# Tuning a helical minibinder against a flavodoxin domain

The target was a flavodoxin domain-containing protein from Bacteria candidate phyla. Its binding site consisted of a helix rich in aromatic side chains and several neighboring loops.

Target sequence: MSEIAIYFSGTGHNEKIAYEIASLKGIDIAKIEDSLKRNFFRDSFYALTKKNVPFKLSTELSTEHDKIYLLTPVWAGHLPAPVVSFLRKYSENLKNKIITLISVSGFGEKNAKIVDQIYKITGNKPQNFLFLKDSELESGEYKKKLETFLQIKEH

Starting binder, 70 residues: SELARLQRKYRRMFPAFLRYVARLRDNPDAPDGIRAAAANVLRQAADPKLRRRLRGRFVAFAVDYHRDNQ

Co-folded model of the target and the binder:
Amino acid sequence: MSEIAIYFSGTGHNEKIAYEIASLKGIDIAKIEDSLKRNFFRDSFYALTKKNVPFKLSTELSTEHDKIYLLTPVWAGHLPAPVVSFLRKYSENLKNKIITLISVSGFGEKNAKIVDQIYKITGNKPQNFLFLKDSELESGEYKKKLETFLQIKEH
Amino acid sequence: SELARLQRKYRRMFPAFLRYVARLRDNPDAPDGIRAAAANVLRQAADPKLRRRLRGRFVAFAVDYHRDNQ
Repeated sequence: MSEIAIYFSGTGHNEKIAYEIASLKGIDIAKIEDSLKRNFFRDSFYALTKKNVPFKLSTELSTEHDKIYLLTPVWAGHLPAPVVSFLRKYSENLKNKIITLISVSGFGEKNAKIVDQIYKITGNKPQNFLFLKDSELESGEYKKKLETFLQIKEH
Repeated sequence: SELARLQRKYRRMFPAFLRYVARLRDNPDAPDGIRAAAANVLRQAADPKLRRRLRGRFVAFAVDYHRDNQ
């Protein structure tokens, strides 16, 4: 049984948490990359039209990965297009895996809409989810929330 | 406020976004589905009511995108 942290991030907030989890648990990490260079207008177009974007996964997701930590921002109440594209492509692999969703966003509020999006795409509802605010990462307040969520004591 | 500042910035950028979309519509190397989606965005932008709605969606996306990518 093996675990992997899979993330999409632009500013590094979701990336930071993904690396912290990967380091604490000693597990694989993969980045969802939709291009070598970010383009705001391109990303806006795909978000607004809900079209799939080409992407790469920096580390392969194998059938041996049984547990997924998925880390993603929320853009206008929805998953980013690269995350949706990843979920669509890997839906067969993901349908029977344990998915833990973690999302860092500006407001941090619960967003059942992205949980429902994952379920609708993969047929698999995340078992656990944690929503964090950007401000909580900046202040360090997120650390206790993350520790409790992962059941890992701070060192 | 910072939110109001970002909203004004991205409202001003919306015409440039539409020019980008027009280049997609006119790009013969782009997939047919992408060209059709670009054409549909531009048809919406031609109607003043739909244009205001589209701009609002663009600005909402841009604010969240800015916070996550900058």

Initially, the binder's three helices gathered around target F40, F41, F45 and L48, while helix 3 also reached the target loop bearing W75. All structures and outcomes described here came from computational prediction and assessment of the interface, not from measurement. Each step modified the running best, and its replacements were discarded unless noted as kept.

## 1. F17H

Binder F17, in helix 1, lay against target F41, S44, F45 and L48. Histidine was predicted to improve binding and was kept. It still touched F41 and F45 but no longer reached S44 or L48, suggesting that a smaller, more polar ring suited this spot.

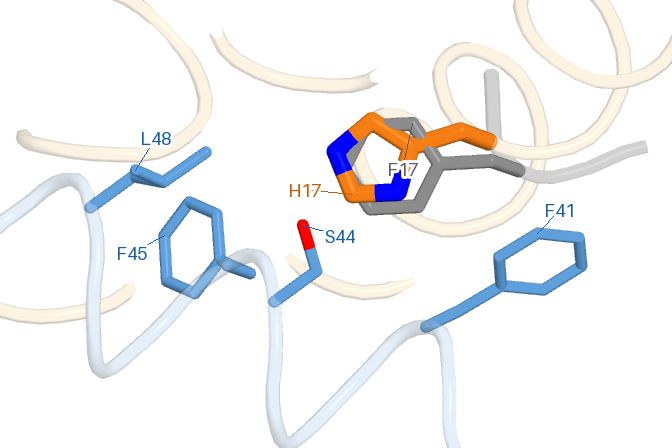
F17H beside target F41, S44, F45 and L48, with the old side chain gray, the new one orange and target residues blue. Each close-up shows one of several predicted models, with close polar atoms joined by dashes; a bond that most other predictions lack is treated as absent in the text.

## 2. Y65G

In helix 3, binder Y65 contacted target F40 and W75 and hydrogen-bonded to D43. Glycine brought a large predicted loss. It only grazed W75, so the likely cost was the missing ring and hydroxyl, perhaps along with a less stable helix.

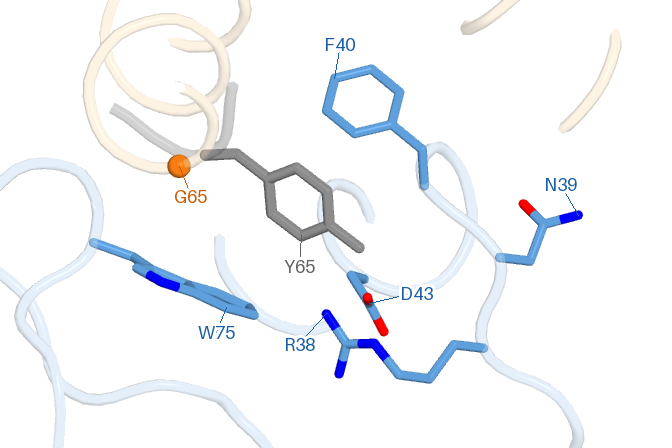
Y65G beside target F40, D43 and W75.

## 3. A16Y/L24M/F61N

Binder A16 touched target F41, L24 met target F45, and F61 spanned target F40, D43, S44, A47, L48 and W75. The calculation strongly disfavored the combination. No reliable bound arrangement emerged. Polar asparagine on a largely hydrophobic surface, or crowding by tyrosine, could have been responsible.

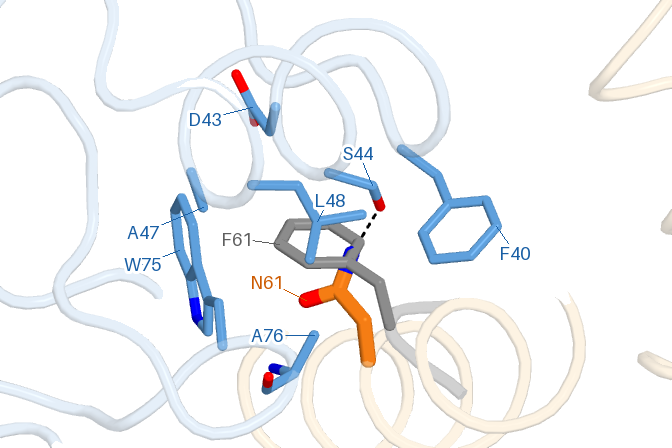
F61N among target F40, S44, L48 and W75.

## 4. F58V/D64S/D68Y

Binder F58 rested on target F40, F41 and S44. Binder D64 hydrogen-bonded to the target A76 backbone, and D68 to target T11 and W75. Together the replacements were predicted to impair binding. Serine preserved the A76 bond, but valine made only glancing contact and tyrosine lost the W75 bond. Either loss may have mattered.

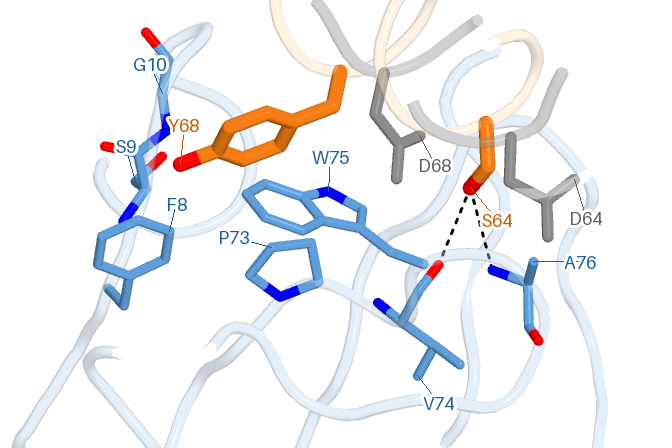
D68Y and D64S near target P73, W75 and A76.

## 5. A16G/G33D/F61L

Binder A16 lay against target F41, G33 skimmed target K51, and F61 bridged the target helix and W75. This set was favored by the calculation and became the running best. Glycine and aspartate made little contact, while leucine settled against target S44, L48, W75 and, newly, H78. A better fit at position 61 was plausible, although this step alone could not assign credit.

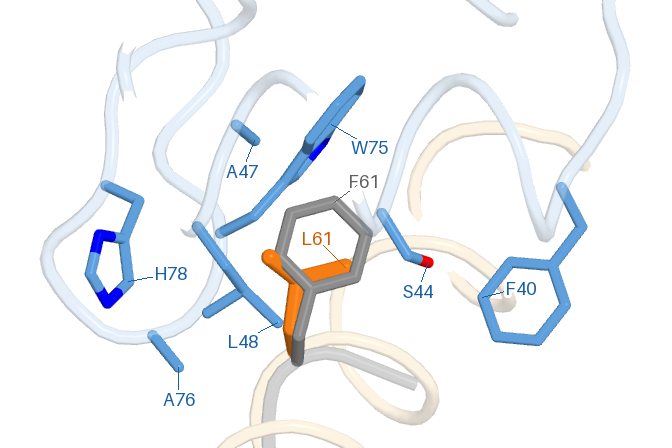
F61L among target S44, L48, W75 and H78.

## 6. L61S/D68I

Binder L61 sat between target L48 and W75, while D68 hydrogen-bonded to target T11 and W75. The predicted loss was large, and the binder could not be placed reliably. Serine offered little hydrophobic surface and isoleucine no side-chain hydrogen bonding, so both anchors may have suffered.

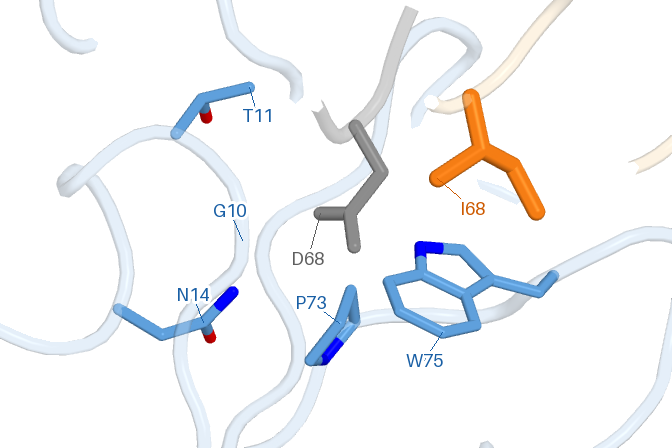
D68I near target T11, P73 and W75.

## 7. L61F

Binder L61, which touched target S44, L48, W75 and H78, reverted to phenylalanine. This was predicted to impair binding severely. The ring added contacts with target F40, D43 and A47 but missed H78. The single replacement showed that leucine was preferred here, probably because its shape mattered more than the breadth of its contacts.

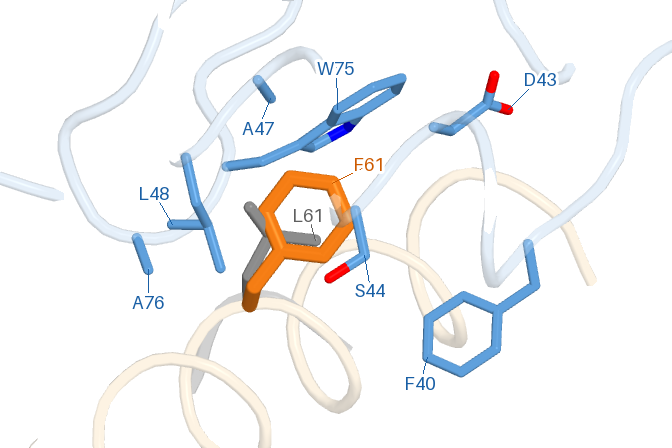
L61F among target F40, D43, A47 and W75.

## 8. Y20I/D33S/A38R

Binder Y20 leaned on target F41 and R42, D33 brushed target K51, and A38 faced target F45. The trio was heavily disfavored by the calculation, leaving no dependable model of the complex. Losing tyrosine's ring or forcing arginine into alanine's small space might explain it.

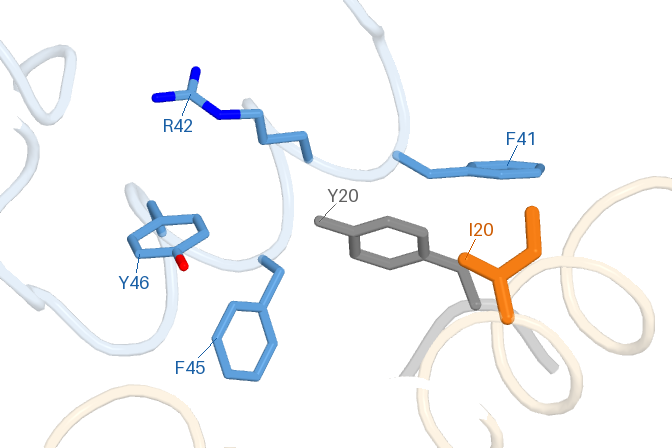
Y20I, overlaid on the earlier design's pose, near target F41 and R42.

## 9. H17F

Binder H17 contacted target F41, S44 and F45. Restoring phenylalanine produced a large predicted loss. The ring regained target L48, while binder L61 lost target H78. The larger ring may have disturbed leucine's seating, although histidine had also been preferred before leucine arrived.

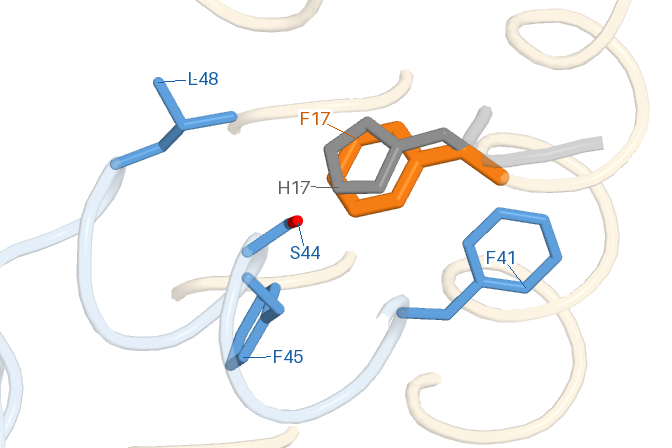
H17F beside target F41, S44, F45 and L48.

## 10. G16A/D68Q

Binder G16 scarcely reached target F41, whereas D68 touched target P73 and bonded to T11 and W75. The calculation disfavored the pair. Alanine restored F41 packing and glutamine added a bond to the target V74 backbone, but the P73 contact and the backbone-to-backbone bond with T11 disappeared. The longer side chain may have shifted the helix end.

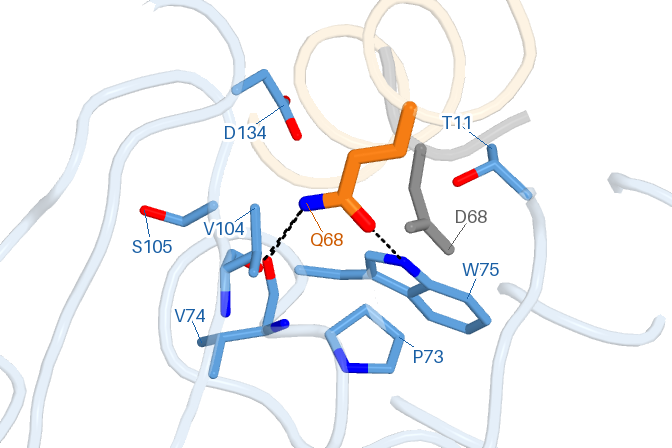
D68Q near target T11, P73, V74 and W75.

## 11. A62G/V63P

In helix 3, binder A62 touched target F40, and V63 had no lasting partner. The pair gave a predicted gain and was carried forward. Glycine largely withdrew from F40, while proline met target F107, as did binder E2, L3 and L6. Glycine and proline usually destabilize helices, but here they may have allowed a local adjustment that gathered side chains around that aromatic ring.

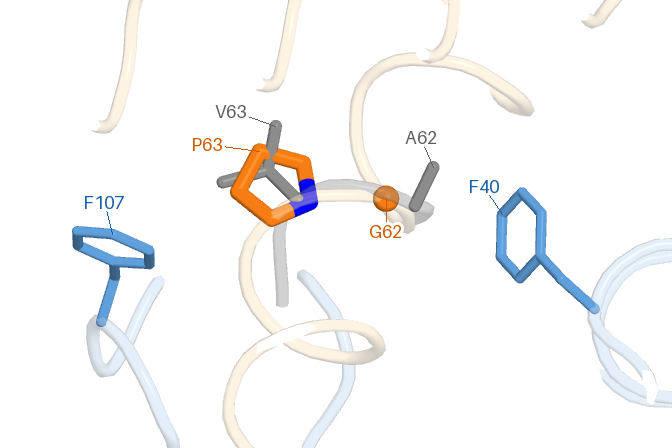
A62G and V63P with target F40 and F107.

## 12. D64T

Binder D64 now lay against target W75 and F107 and hydrogen-bonded to the backbone of target A76, F107 and G108. Threonine was predicted to impair binding greatly, and no trustworthy placement was found. A neutral, branched side chain probably could not replace a carboxylate accepting hydrogen bonds from these loops.

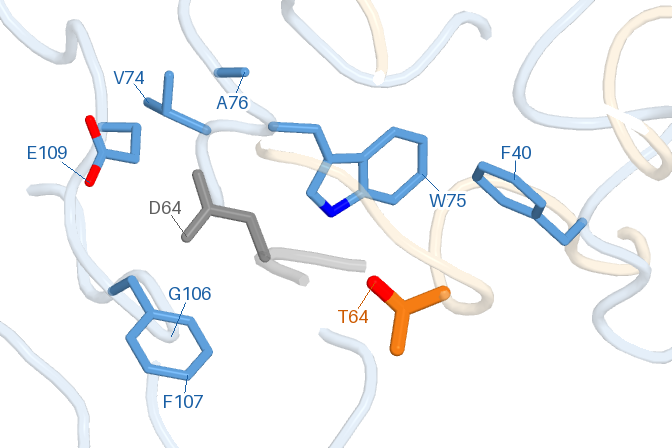
D64T, overlaid on the earlier design's pose, near target W75, A76 and F107.

## 13. L61F/D68N

Binder L61 touched target F40, S44, L48, W75 and H78, and D68 met target T11, P73 and W75. A large predicted loss followed, with the binding geometry unresolved. This agreed with step 7, though removing aspartate's charge may also have contributed.

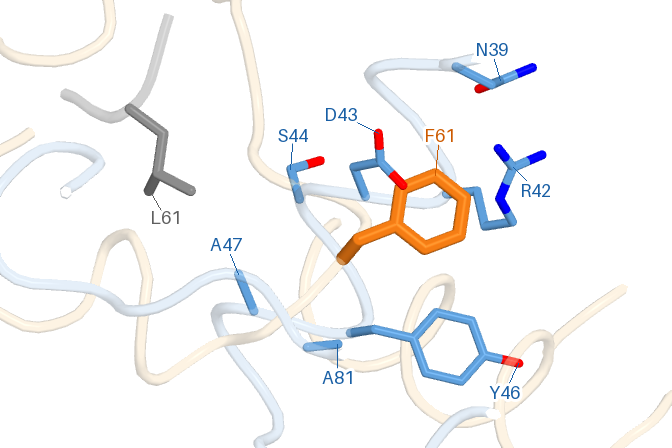
L61F, overlaid on the earlier design's pose, near target D43, S44 and A47.

## 14. V21F/L24M/F58M

Binder V21 and L24 both rested on target F45, while F58 covered target F40, F41 and S44. These replacements were strongly disfavored by the calculation. F21 retained F45, M24 lost steady contact, and M58 shifted to target L48. Binder H17 also lost F45 and its bond to the F41 backbone, suggesting that the repacking disturbed its neighbors.

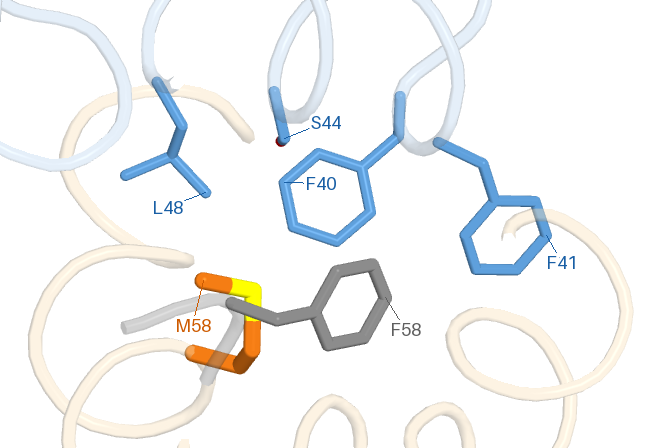
F58M among target F40, F41, S44 and L48.

## 15. H17W/V21T/D64L

Binder H17 bonded to the target F41 backbone, V21 touched target F45, and D64 bonded to the target loops. The result was a large predicted loss. Tryptophan kept the F41 bond and threonine kept F45, but leucine merely touched target A76, and helix 1 released target F107. Losing aspartate's bonds was a likely contributor, given step 12.

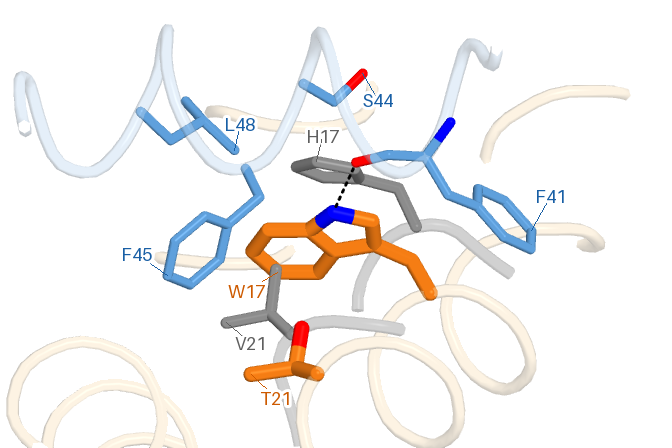
H17W and V21T beside target F41, S44, F45 and L48.

## 16. G16P/L61F

Binder G16 grazed target F41, and L61 lay between the target helix and the W75 loop. The pair was predicted to impair binding sharply and yielded no convincing complex. Phenylalanine had already been disfavored alone, and proline may have added strain to helix 1.

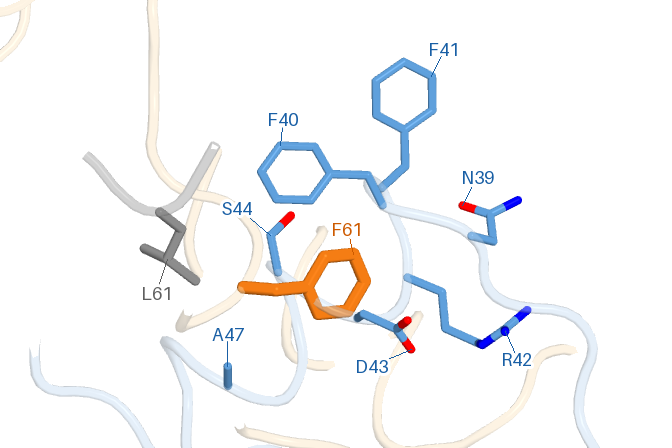
L61F, overlaid on the earlier design's pose, near target F40, D43 and S44.

## 17. L6E

Binder L6, early in helix 1, touched target F107. Glutamate was disfavored by the calculation. It found no stable partner, and binder E2, L3 and P63 lost F107 too. Leucine's hydrophobic side chain apparently held this cluster together in a way a charged one could not.

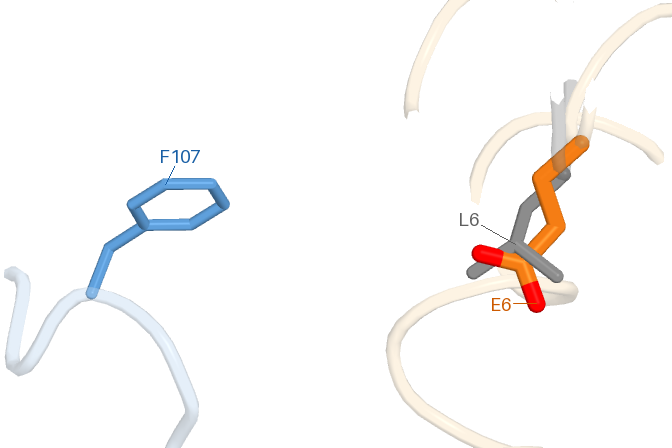
L6E beside target F107.

## 18. H17D/L61K

Binder H17 lay on target F41 and F45, while L61's partners included target F40, L48 and W75. Introducing the charges caused a large predicted loss, and the binder's position became uncertain. Stripping water from charged groups to bury them against these nonpolar side chains was probably costly.

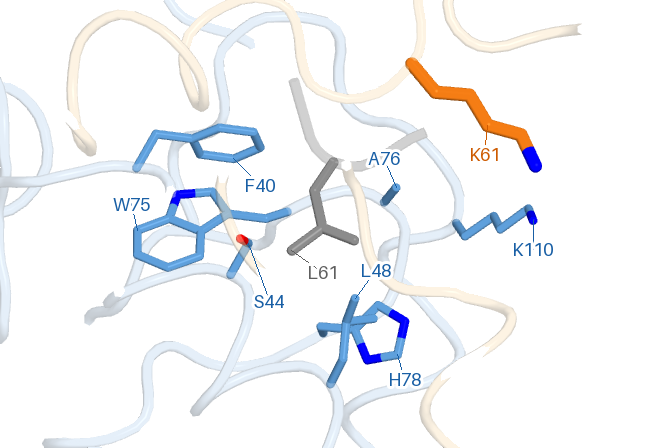
L61K, overlaid on the earlier design's pose, near target L48, W75 and H78.

## 19. G16P/I34D/P63V

Binder G16 hardly touched target F41, I34 in helix 2 met target Y46 and K51, and P63 contacted target F107. The combination was predicted to impair binding. P16 reached F41 and D34 hydrogen-bonded to Y46, but valine lost F107, as did binder E2, L3 and L6. This fitted a role for P63 in organizing that cluster, without isolating it.

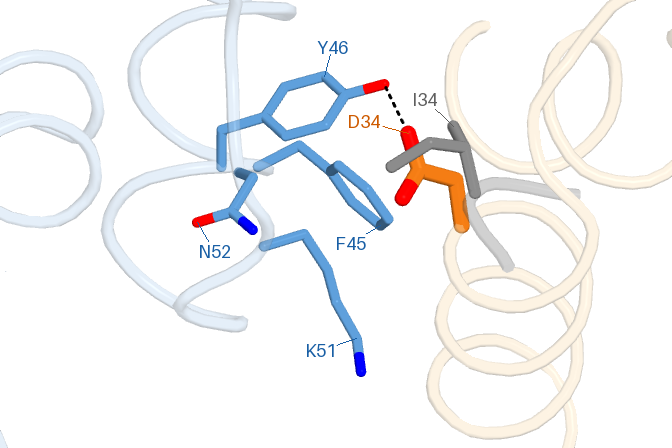
I34D near target F45, Y46 and K51.

## The final design and what the target wanted

The overall best came from step 11 and carried A16G/F17H/G33D/F61L/A62G/V63P. It showed a large predicted gain over the start, with a confidently modelled interface.

Final sequence: SELARLQRKYRRMFPGHLRYVARLRDNPDAPDDIRAAAANVLRQAADPKLRRRLRGRFVALGPDYHRDNQ

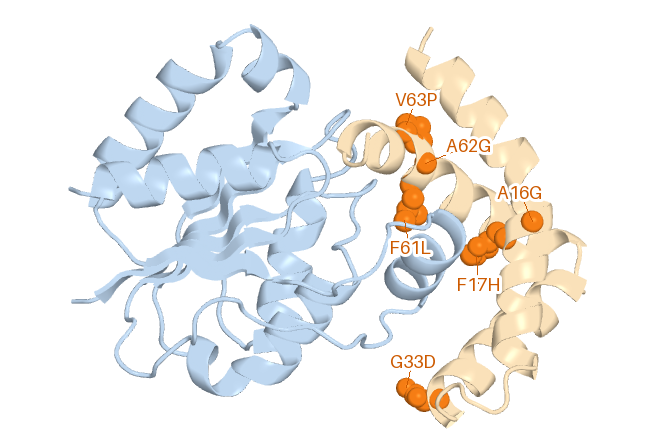
The final complex, with the target pale blue, the binder pale orange and side chains that differ from the start as orange spheres.

Along the target helix, the predictions favored fit over bulk. The clearest binder preferences were histidine at 17 against target F41 and F45, leucine at 61 between target L48 and W75, and tyrosine at 65 for aromatic packing and a bond to target D43. Binder Y20, V21, L24, A38 and F58 supplied the surrounding hydrophobic surface, although they were only changed in combinations.

At the target loops, the predictions favored aspartate at binder position 64 for hydrogen bonds to the backbone and, less certainly, aspartate at 68 beside target T11 and W75. They also favored nonpolar cover for target F107, involving binder L6 and the G62/P63 pair.

The calculations argued against phenylalanine at 17 or 61, glycine at 65, threonine at 64 and glutamate at 6. Combinations placing a polar or charged residue at 61 also fared badly. A larger side chain that touched more of the target was no assurance of better predicted binding.